Client: What is the target, and where is its site?

Consultant: It is a CdiI immunity protein domain-containing protein from Actinomycetes, possibly just one domain. The site spans helices and loops, with several acidic side chains.

Client: The target sequence is: MHTQITYLASSYFHQDYDLEADSPLGVVELFRESEEPATAQALAAEITTLLASPDATEDRLAEIWLDEAQAAYDPRRDGVSVRDWLSQVAGALS

The starting minibinder is: ETIIRLRGVRLEADGTVKREENLEKGYIRYSAPATYTDEDGREIPAKISLFRDLETGDKIAYLRSPEIPPMRFESDDITIEEQ

Co-folded model of the target and the binder:
Amino acid sequence: MHTQITYLASSYFHQDYDLEADSPLGVVELFRESEEPATAQALAAEITTLLASPDATEDRLAEIWLDEAQAAYDPRRDGVSVRDWLSQVAGALS
Amino acid sequence: ETIIRLRGVRLEADGTVKREENLEKGYIRYSAPATYTDEDGREIPAKISLFRDLETGDKIAYLRSPEIPPMRFESDDITIEEQ
């Protein structure tokens, strides 16, 4: 259960996410600007914990981001692994 | 002053509606804090993100909060009132 990742994915990286900002990281910046600091901190912590897990294979991370959280943005189209994408998200929230 | 209404949703304004034009992409973005009231009368802090196509006038809006699944609305369900 990845509550904060699901909120980012479903509420910001929805089917119209390209209208929210000029880039995927721009959408993350919008999240940071729009949400309470505690919410952004919880998301960053959830990502950090996930990426440290021994089960965090690329396939598992893709399942979490795309299938479970229902994100409409697939970073692999940009040549970015889901692992690297989530690392970038956590970095943008710091 | 701008007021946004979404069909079938109990909303109260919770701040000023921000309006930003993106001429390069051809839309106006409106963003606003709101209080959503669910069927049980619970008041939930939420945010509206609304996009209006500058060429067609078509609208898309999202109502989002960590406490509820996001809700998507299209033109027929969105009213923007200028006062």

Consultant: All structures and binding effects here are computed, not measured. Swaps are in the binder, and the residues they touch are the target's. Each trial builds on and is compared with the incumbent, the best design so far.

Client: Trial 1 swaps Y to M at position 27, Y to G at 62 and P to D at 66.

Consultant: Y27 holds target L19, Y62 hydrogen-bonds to H14 and D16, and P66 rests on Y7. The trial comes out far behind in the prediction. The pose shifts and all those contacts go, probably the cause.

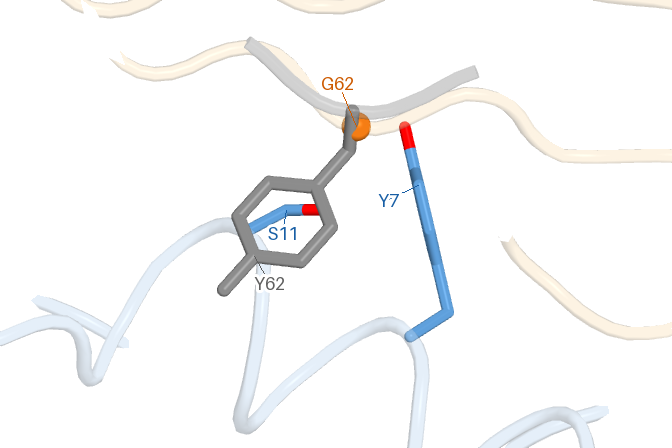
Y to G at 62 near target Y7 and S11, old binder overlaid on the new pose (old side chain gray, new orange, target blue). The close-ups each come from a single predicted structure, whose polar contacts are dashed; the description keeps to bonds found in a majority of the models.

Client: What about Y to N at position 62 and P to S at 70?

Consultant: Y62 lies against H14 and D16, P70 against S10 and S11. This scores below the incumbent. N62 hydrogen-bonds only to D16, and S70 to the S10 backbone; smaller polar groups may cover the surface less well.

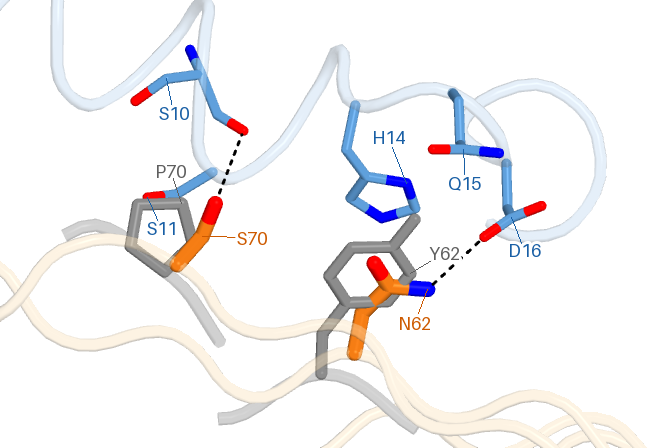
Y to N at 62 and P to S at 70, with target S10, S11, H14 and D16.

Client: And K to E at position 47, S to T at 65 and R to A at 72?

Consultant: K47 contacts S34, S65 grazes Y7, and R72 forms a salt bridge with D16. The prediction puts it behind. Positions 47 and 72 lose contact, and shedding positive charge probably suits this acidic site poorly.

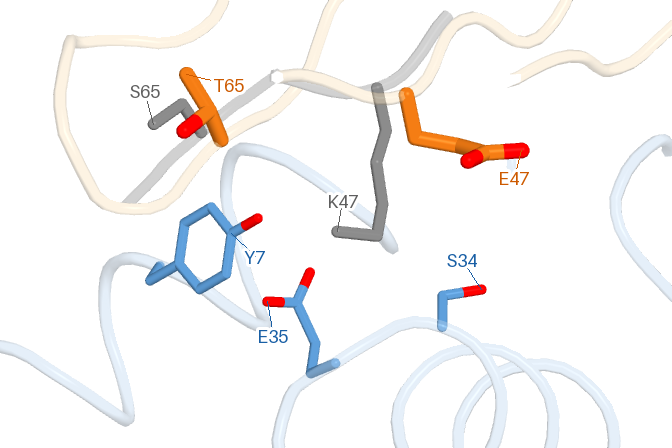
K to E at 47 and S to T at 65, with target Y7, S34 and E35.

Client: Trial 4 has F to A at position 51, R to V at 64 and S to W at 65.

Consultant: F51 covers L19 and E20, R64 touches S11, Y12 and E20, and S65 skims Y7. It scores far below. A51 keeps only L19 and V64 only S11, while W65 adds little, suggesting too much packing is lost.

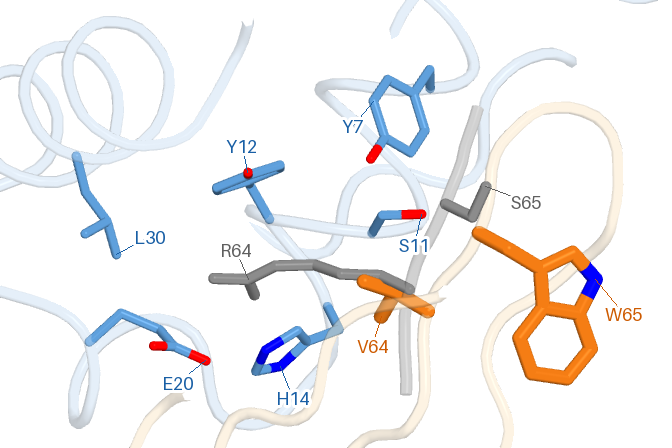
R to V at 64 and S to W at 65, with target Y7, S11, Y12 and E20.

Client: What of P to K at position 45, K to L at 59 and P to L at 69?

Consultant: None has a steady target contact. The trial comes out ahead in the prediction, and the incumbent takes all three swaps. K45 forms a salt bridge with E36, a plausible but unisolated cause; neither leucine engages the target.

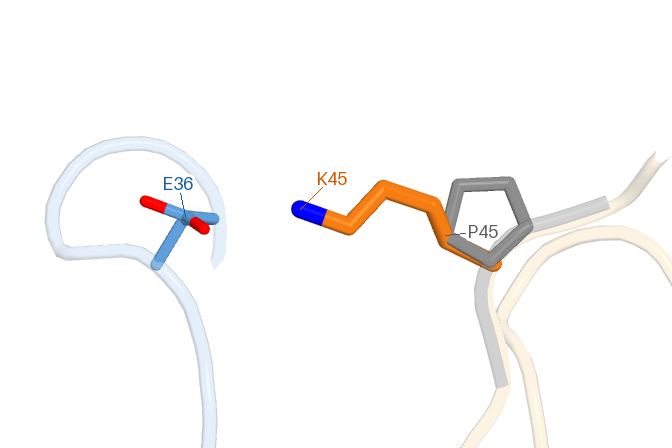
P to K at 45, with target E36.

Client: Next are E to H at position 1, Y to V at 27 and L to K at 59.

Consultant: Only Y27 touches the target, at L19. This scores about level, so the incumbent stays. V27 hardly reaches L19, but binder K25 now leans on it, perhaps compensating.

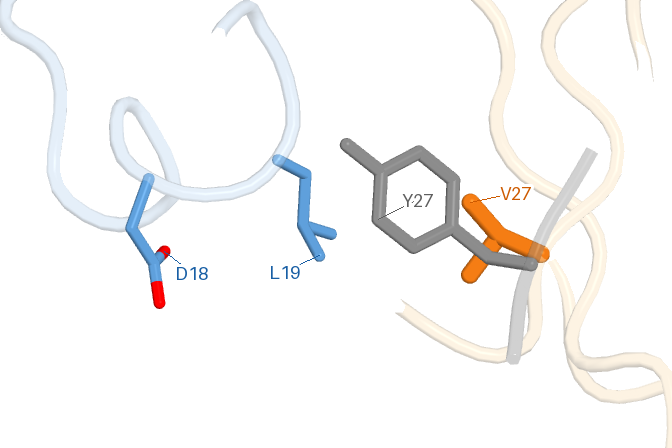
Y to V at 27, with target D18 and L19.

Client: How about F to Y at position 51 and I to F at 60?

Consultant: F51 sits on L19 and E20, I60 on D16. The pair comes out far behind in the prediction. Y51 hydrogen-bonds to E20 and F60 reaches L19, but binder S49 loses E20 and K25 its salt bridge to D22. The added bulk may disturb its neighbours.

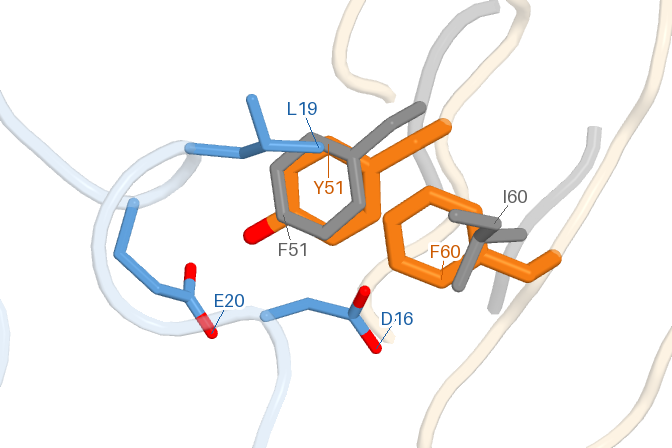
F to Y at 51 and I to F at 60, with target D16, L19 and E20.

Client: Trial 8 brings R to K at position 29, S to V at 65 and P to Q at 70.

Consultant: R29 pairs with E20 and lies against L30, S65 brushes Y7, and P70 covers S10 and S11. It scores far below. K29 keeps the salt bridge but leaves L30, and Q70 bonds to the S10 backbone. Lost packing or proline rigidity could be responsible.

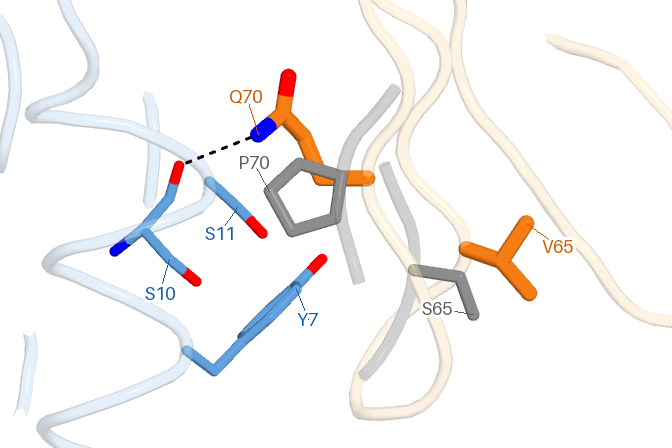
P to Q at 70 and S to V at 65, with target Y7, S10 and S11.

Client: And Y to L at position 62, R to Q at 64 and R to Y at 72?

Consultant: Y62 and R72 both engage D16, while R64 reaches S11, Y12 and E20. The prediction leaves it far behind. No reliable pose emerges, so the new contacts are unknown.

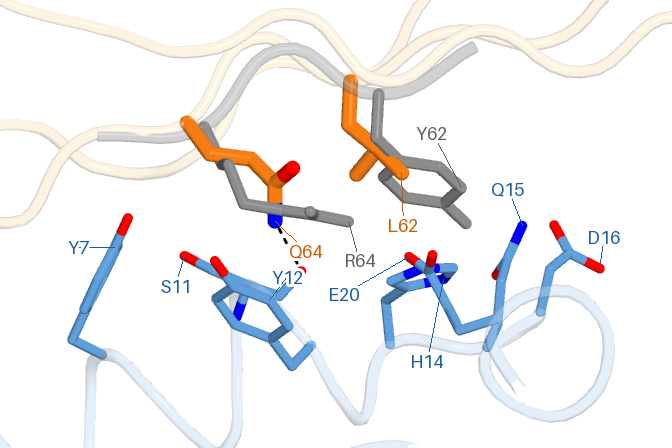
R to Q at 64 and Y to L at 62, with target S11, H14, D16 and E20.

Client: What about K to M at position 47 and R to K at 72?

Consultant: K47 meets S34; R72 meets Q15 and D16. The score is essentially unchanged, and the incumbent stays. M47 loses contact while K72 keeps the salt bridge, so the S34 contact looks dispensable.

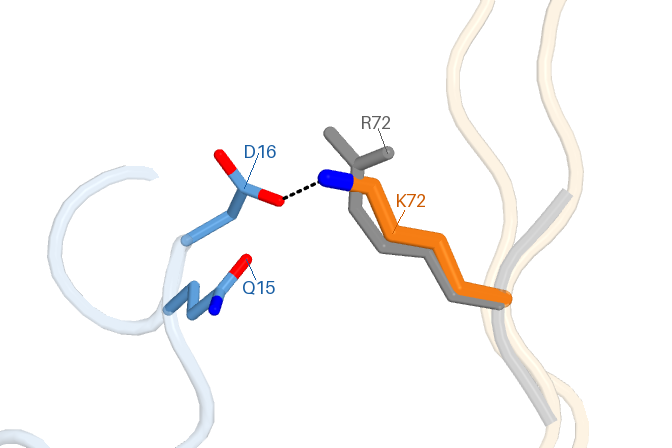
R to K at 72, with target Q15 and D16.

Client: Trial 11 swaps N to P at position 22, K to Q at 25 and Y to I at 27.

Consultant: Binder N22 and K25 both hold target D22, K25 also bonds to the D18 backbone, and Y27 holds L19. It comes out behind in the prediction. I27 still touches L19, but P22 and Q25 release D22, the likelier cost.

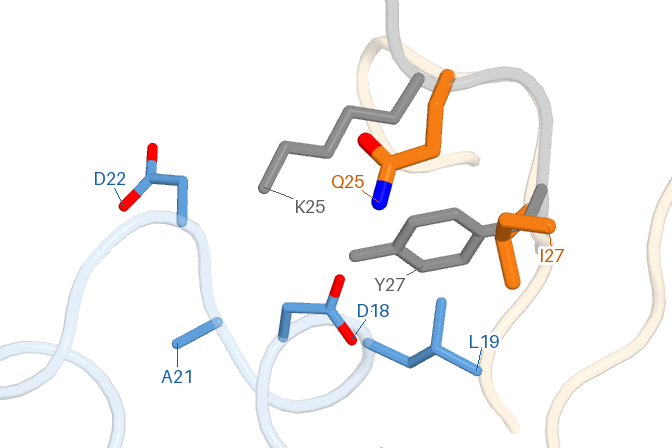
K to Q at 25 and Y to I at 27, with target D18, L19 and D22.

Client: Then K to S at position 47 and P to A at 66?

Consultant: K47 touches S34, and P66 touches Y7. This scores below the incumbent. S47 only grazes Y12, while A66 keeps Y7 and adds a backbone hydrogen bond. The contacts explain little; the loop may be floppier without proline.

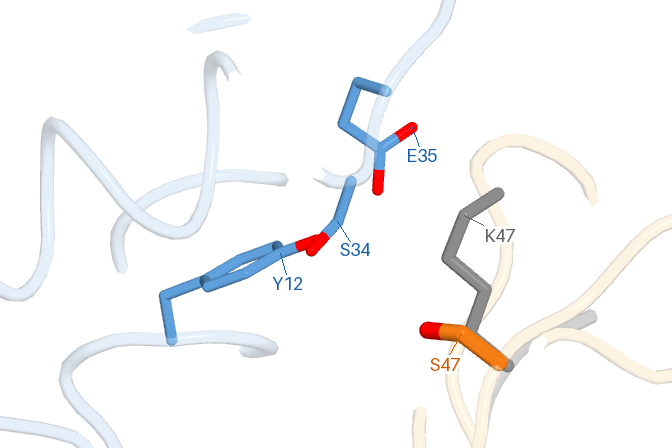
K to S at 47, with target Y12, S34 and E35.

Client: What of G to L at position 15, V to Y at 17 and P to T at 33?

Consultant: None contacts the target steadily. The trial falls far behind in the prediction. Their replacements make no steady contact either, so strain in the binder's own fold is one guess.

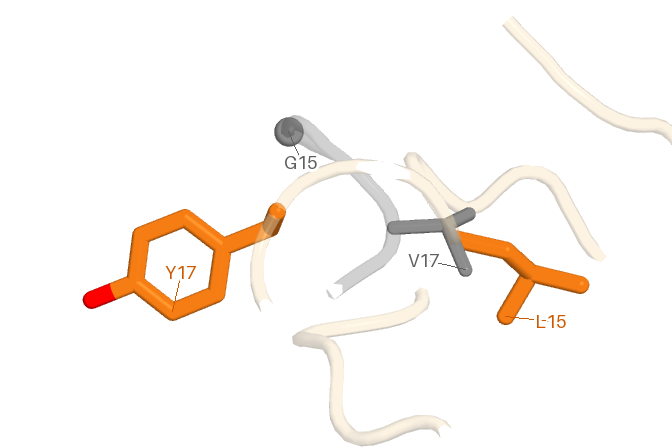
G to L at 15 and V to Y at 17, old binder overlaid on the new pose, with no target residue close enough to draw.

Client: And Y to F at position 27 with R to H at 72?

Consultant: Y27 lies on L19 and bonds to its backbone; R72 pairs with D16. It scores about even, leaving the incumbent in place. F27 keeps the packing and H72 scarcely meets D16, so neither lost bond seems essential.

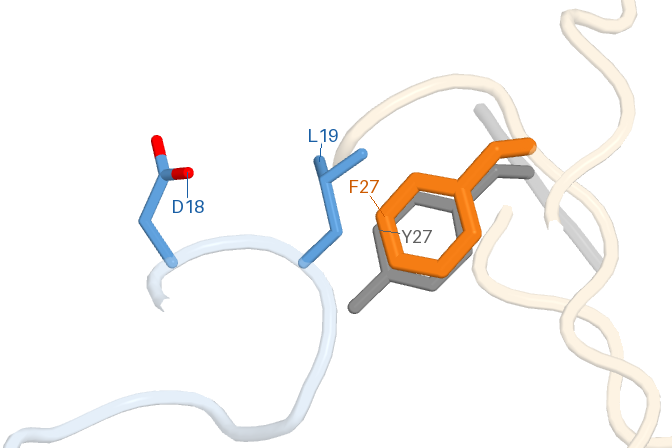
Y to F at 27, with target D18 and L19.

Client: Trial 15 has R to I at position 64 and D to S at 77.

Consultant: R64 lies against S11 and Y12, bonds to the S11 backbone and pairs with E20; D77 has no steady contact. This scores above the incumbent and replaces it. I64 keeps only the packing, and binder K47 gains a salt bridge to E35. Nonpolar packing may suffice at 64, and removing an acid may help, but the swaps aren't separated.

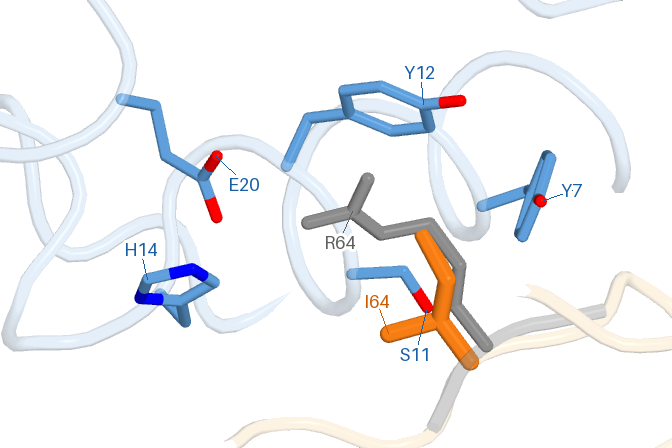
R to I at 64, with target S11, Y12 and E20.

Client: How about K to D at position 47 and I to L at 60?

Consultant: K47 now pairs with E35, and I60 rests on D16. It comes out far behind in the prediction. L60 keeps its contact, but D47 puts negative charge beside E35, so repulsion is likely.

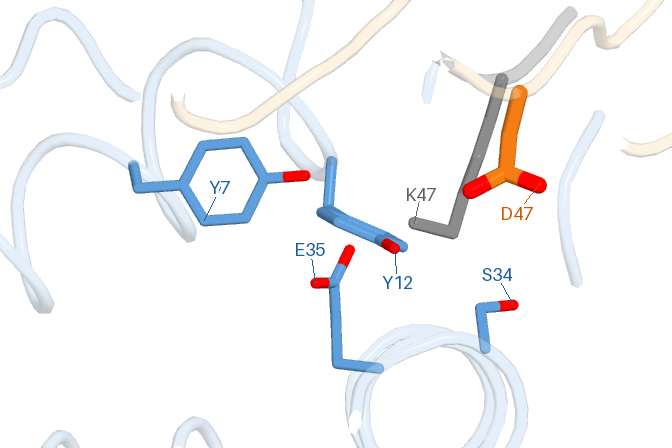
K to D at 47, with target S34 and E35.

Client: Next come R to M at position 29, K to H at 47 and I to H at 64.

Consultant: R29 pairs with E20, K47 with E35, and I64 covers S11 and Y12. The trial scores far below. H64 adds hydrogen bonds to S11 and E20, which apparently cannot offset losing both salt bridges.

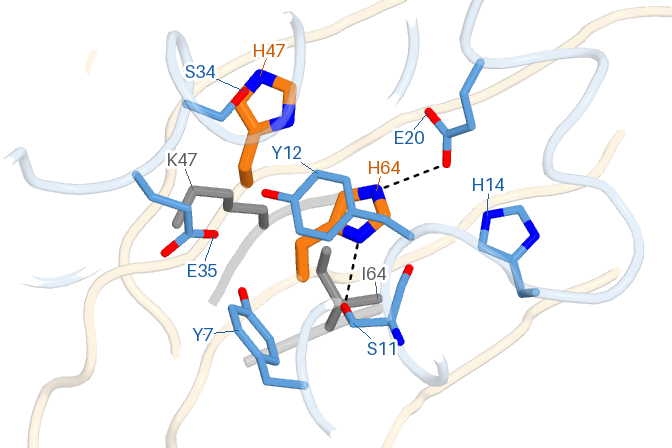
I to H at 64 and K to H at 47, with target S11, E20, S34 and E35.

Client: And K to N at position 47 with I to R at 64?

Consultant: K47 touches S34 and E35; I64 touches S11 and Y12. The prediction is about level, so the incumbent stands. N47 hydrogen-bonds to Y12 and E35, and R64 regains E20, suggesting an alternative polar arrangement works comparably.

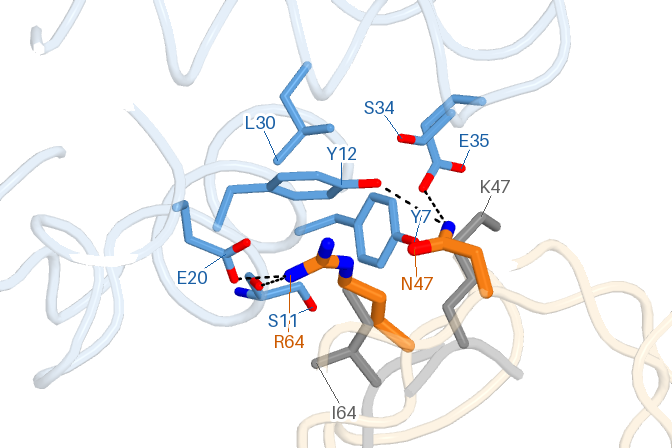
I to R at 64 and K to N at 47, with target Y12, E20 and E35.

Client: Trial 19 swaps K to Y at position 47, F to Y at 51 and P to L at 70.

Consultant: K47 pairs with E35, F51 covers L19 and E20, and P70 covers S10 and S11. It scores far below. Y47 loses contact, L70 moves to H14, and Y51 again bonds to E20. Both trials with Y51 trail badly, casting suspicion on its hydroxyl without isolating it.

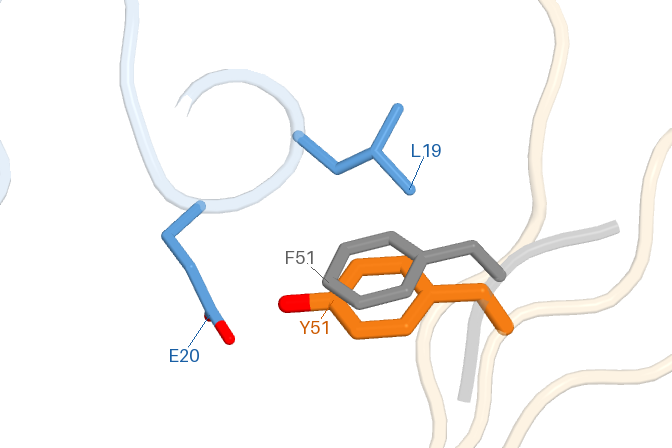
F to Y at 51, with target L19 and E20.

Client: Which design is best overall?

Consultant: The incumbent from trial 15, which also carries trial 5's swaps. It scores far above the start, with a confidently predicted interface.

Its sequence is: ETIIRLRGVRLEADGTVKREENLEKGYIRYSAPATYTDEDGREIKAKISLFRDLETGDLIAYLISPEILPMRFESDSITIEEQ

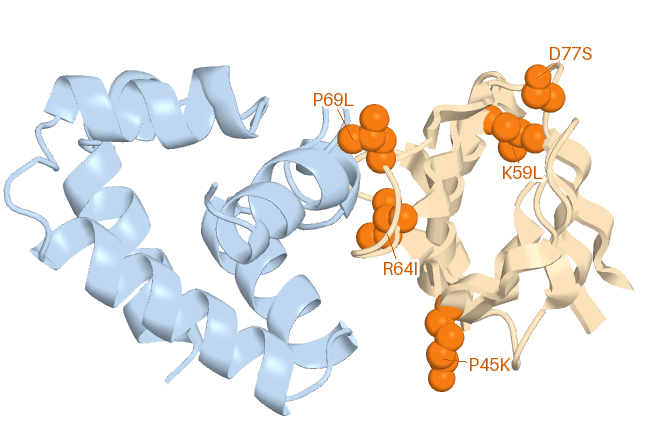
The final complex, target pale blue and binder pale orange, with changed side chains as orange spheres.

Client: What does this target want from a binder?

Consultant: The predictions favor positive charge facing its acids: binder K25 at target D22, R29 at E20, K47 at E35, and possibly lysine at 45. They favor close packing from F51 on L19 and E20, I60 on D16, and Y62, which also hydrogen-bonds, on H14 and D16. Prolines suit 66 and 70, against Y7, S10 and S11. Position 64 accepts isoleucine or arginine, and 27 and 72 tolerate some change.

Since swaps always come in groups, single effects remain inferences. The predictions argue against acids at 47, shrinking 51 or 62, enlarging 51 and 60 together, and casually replacing glycine or proline away from the interface.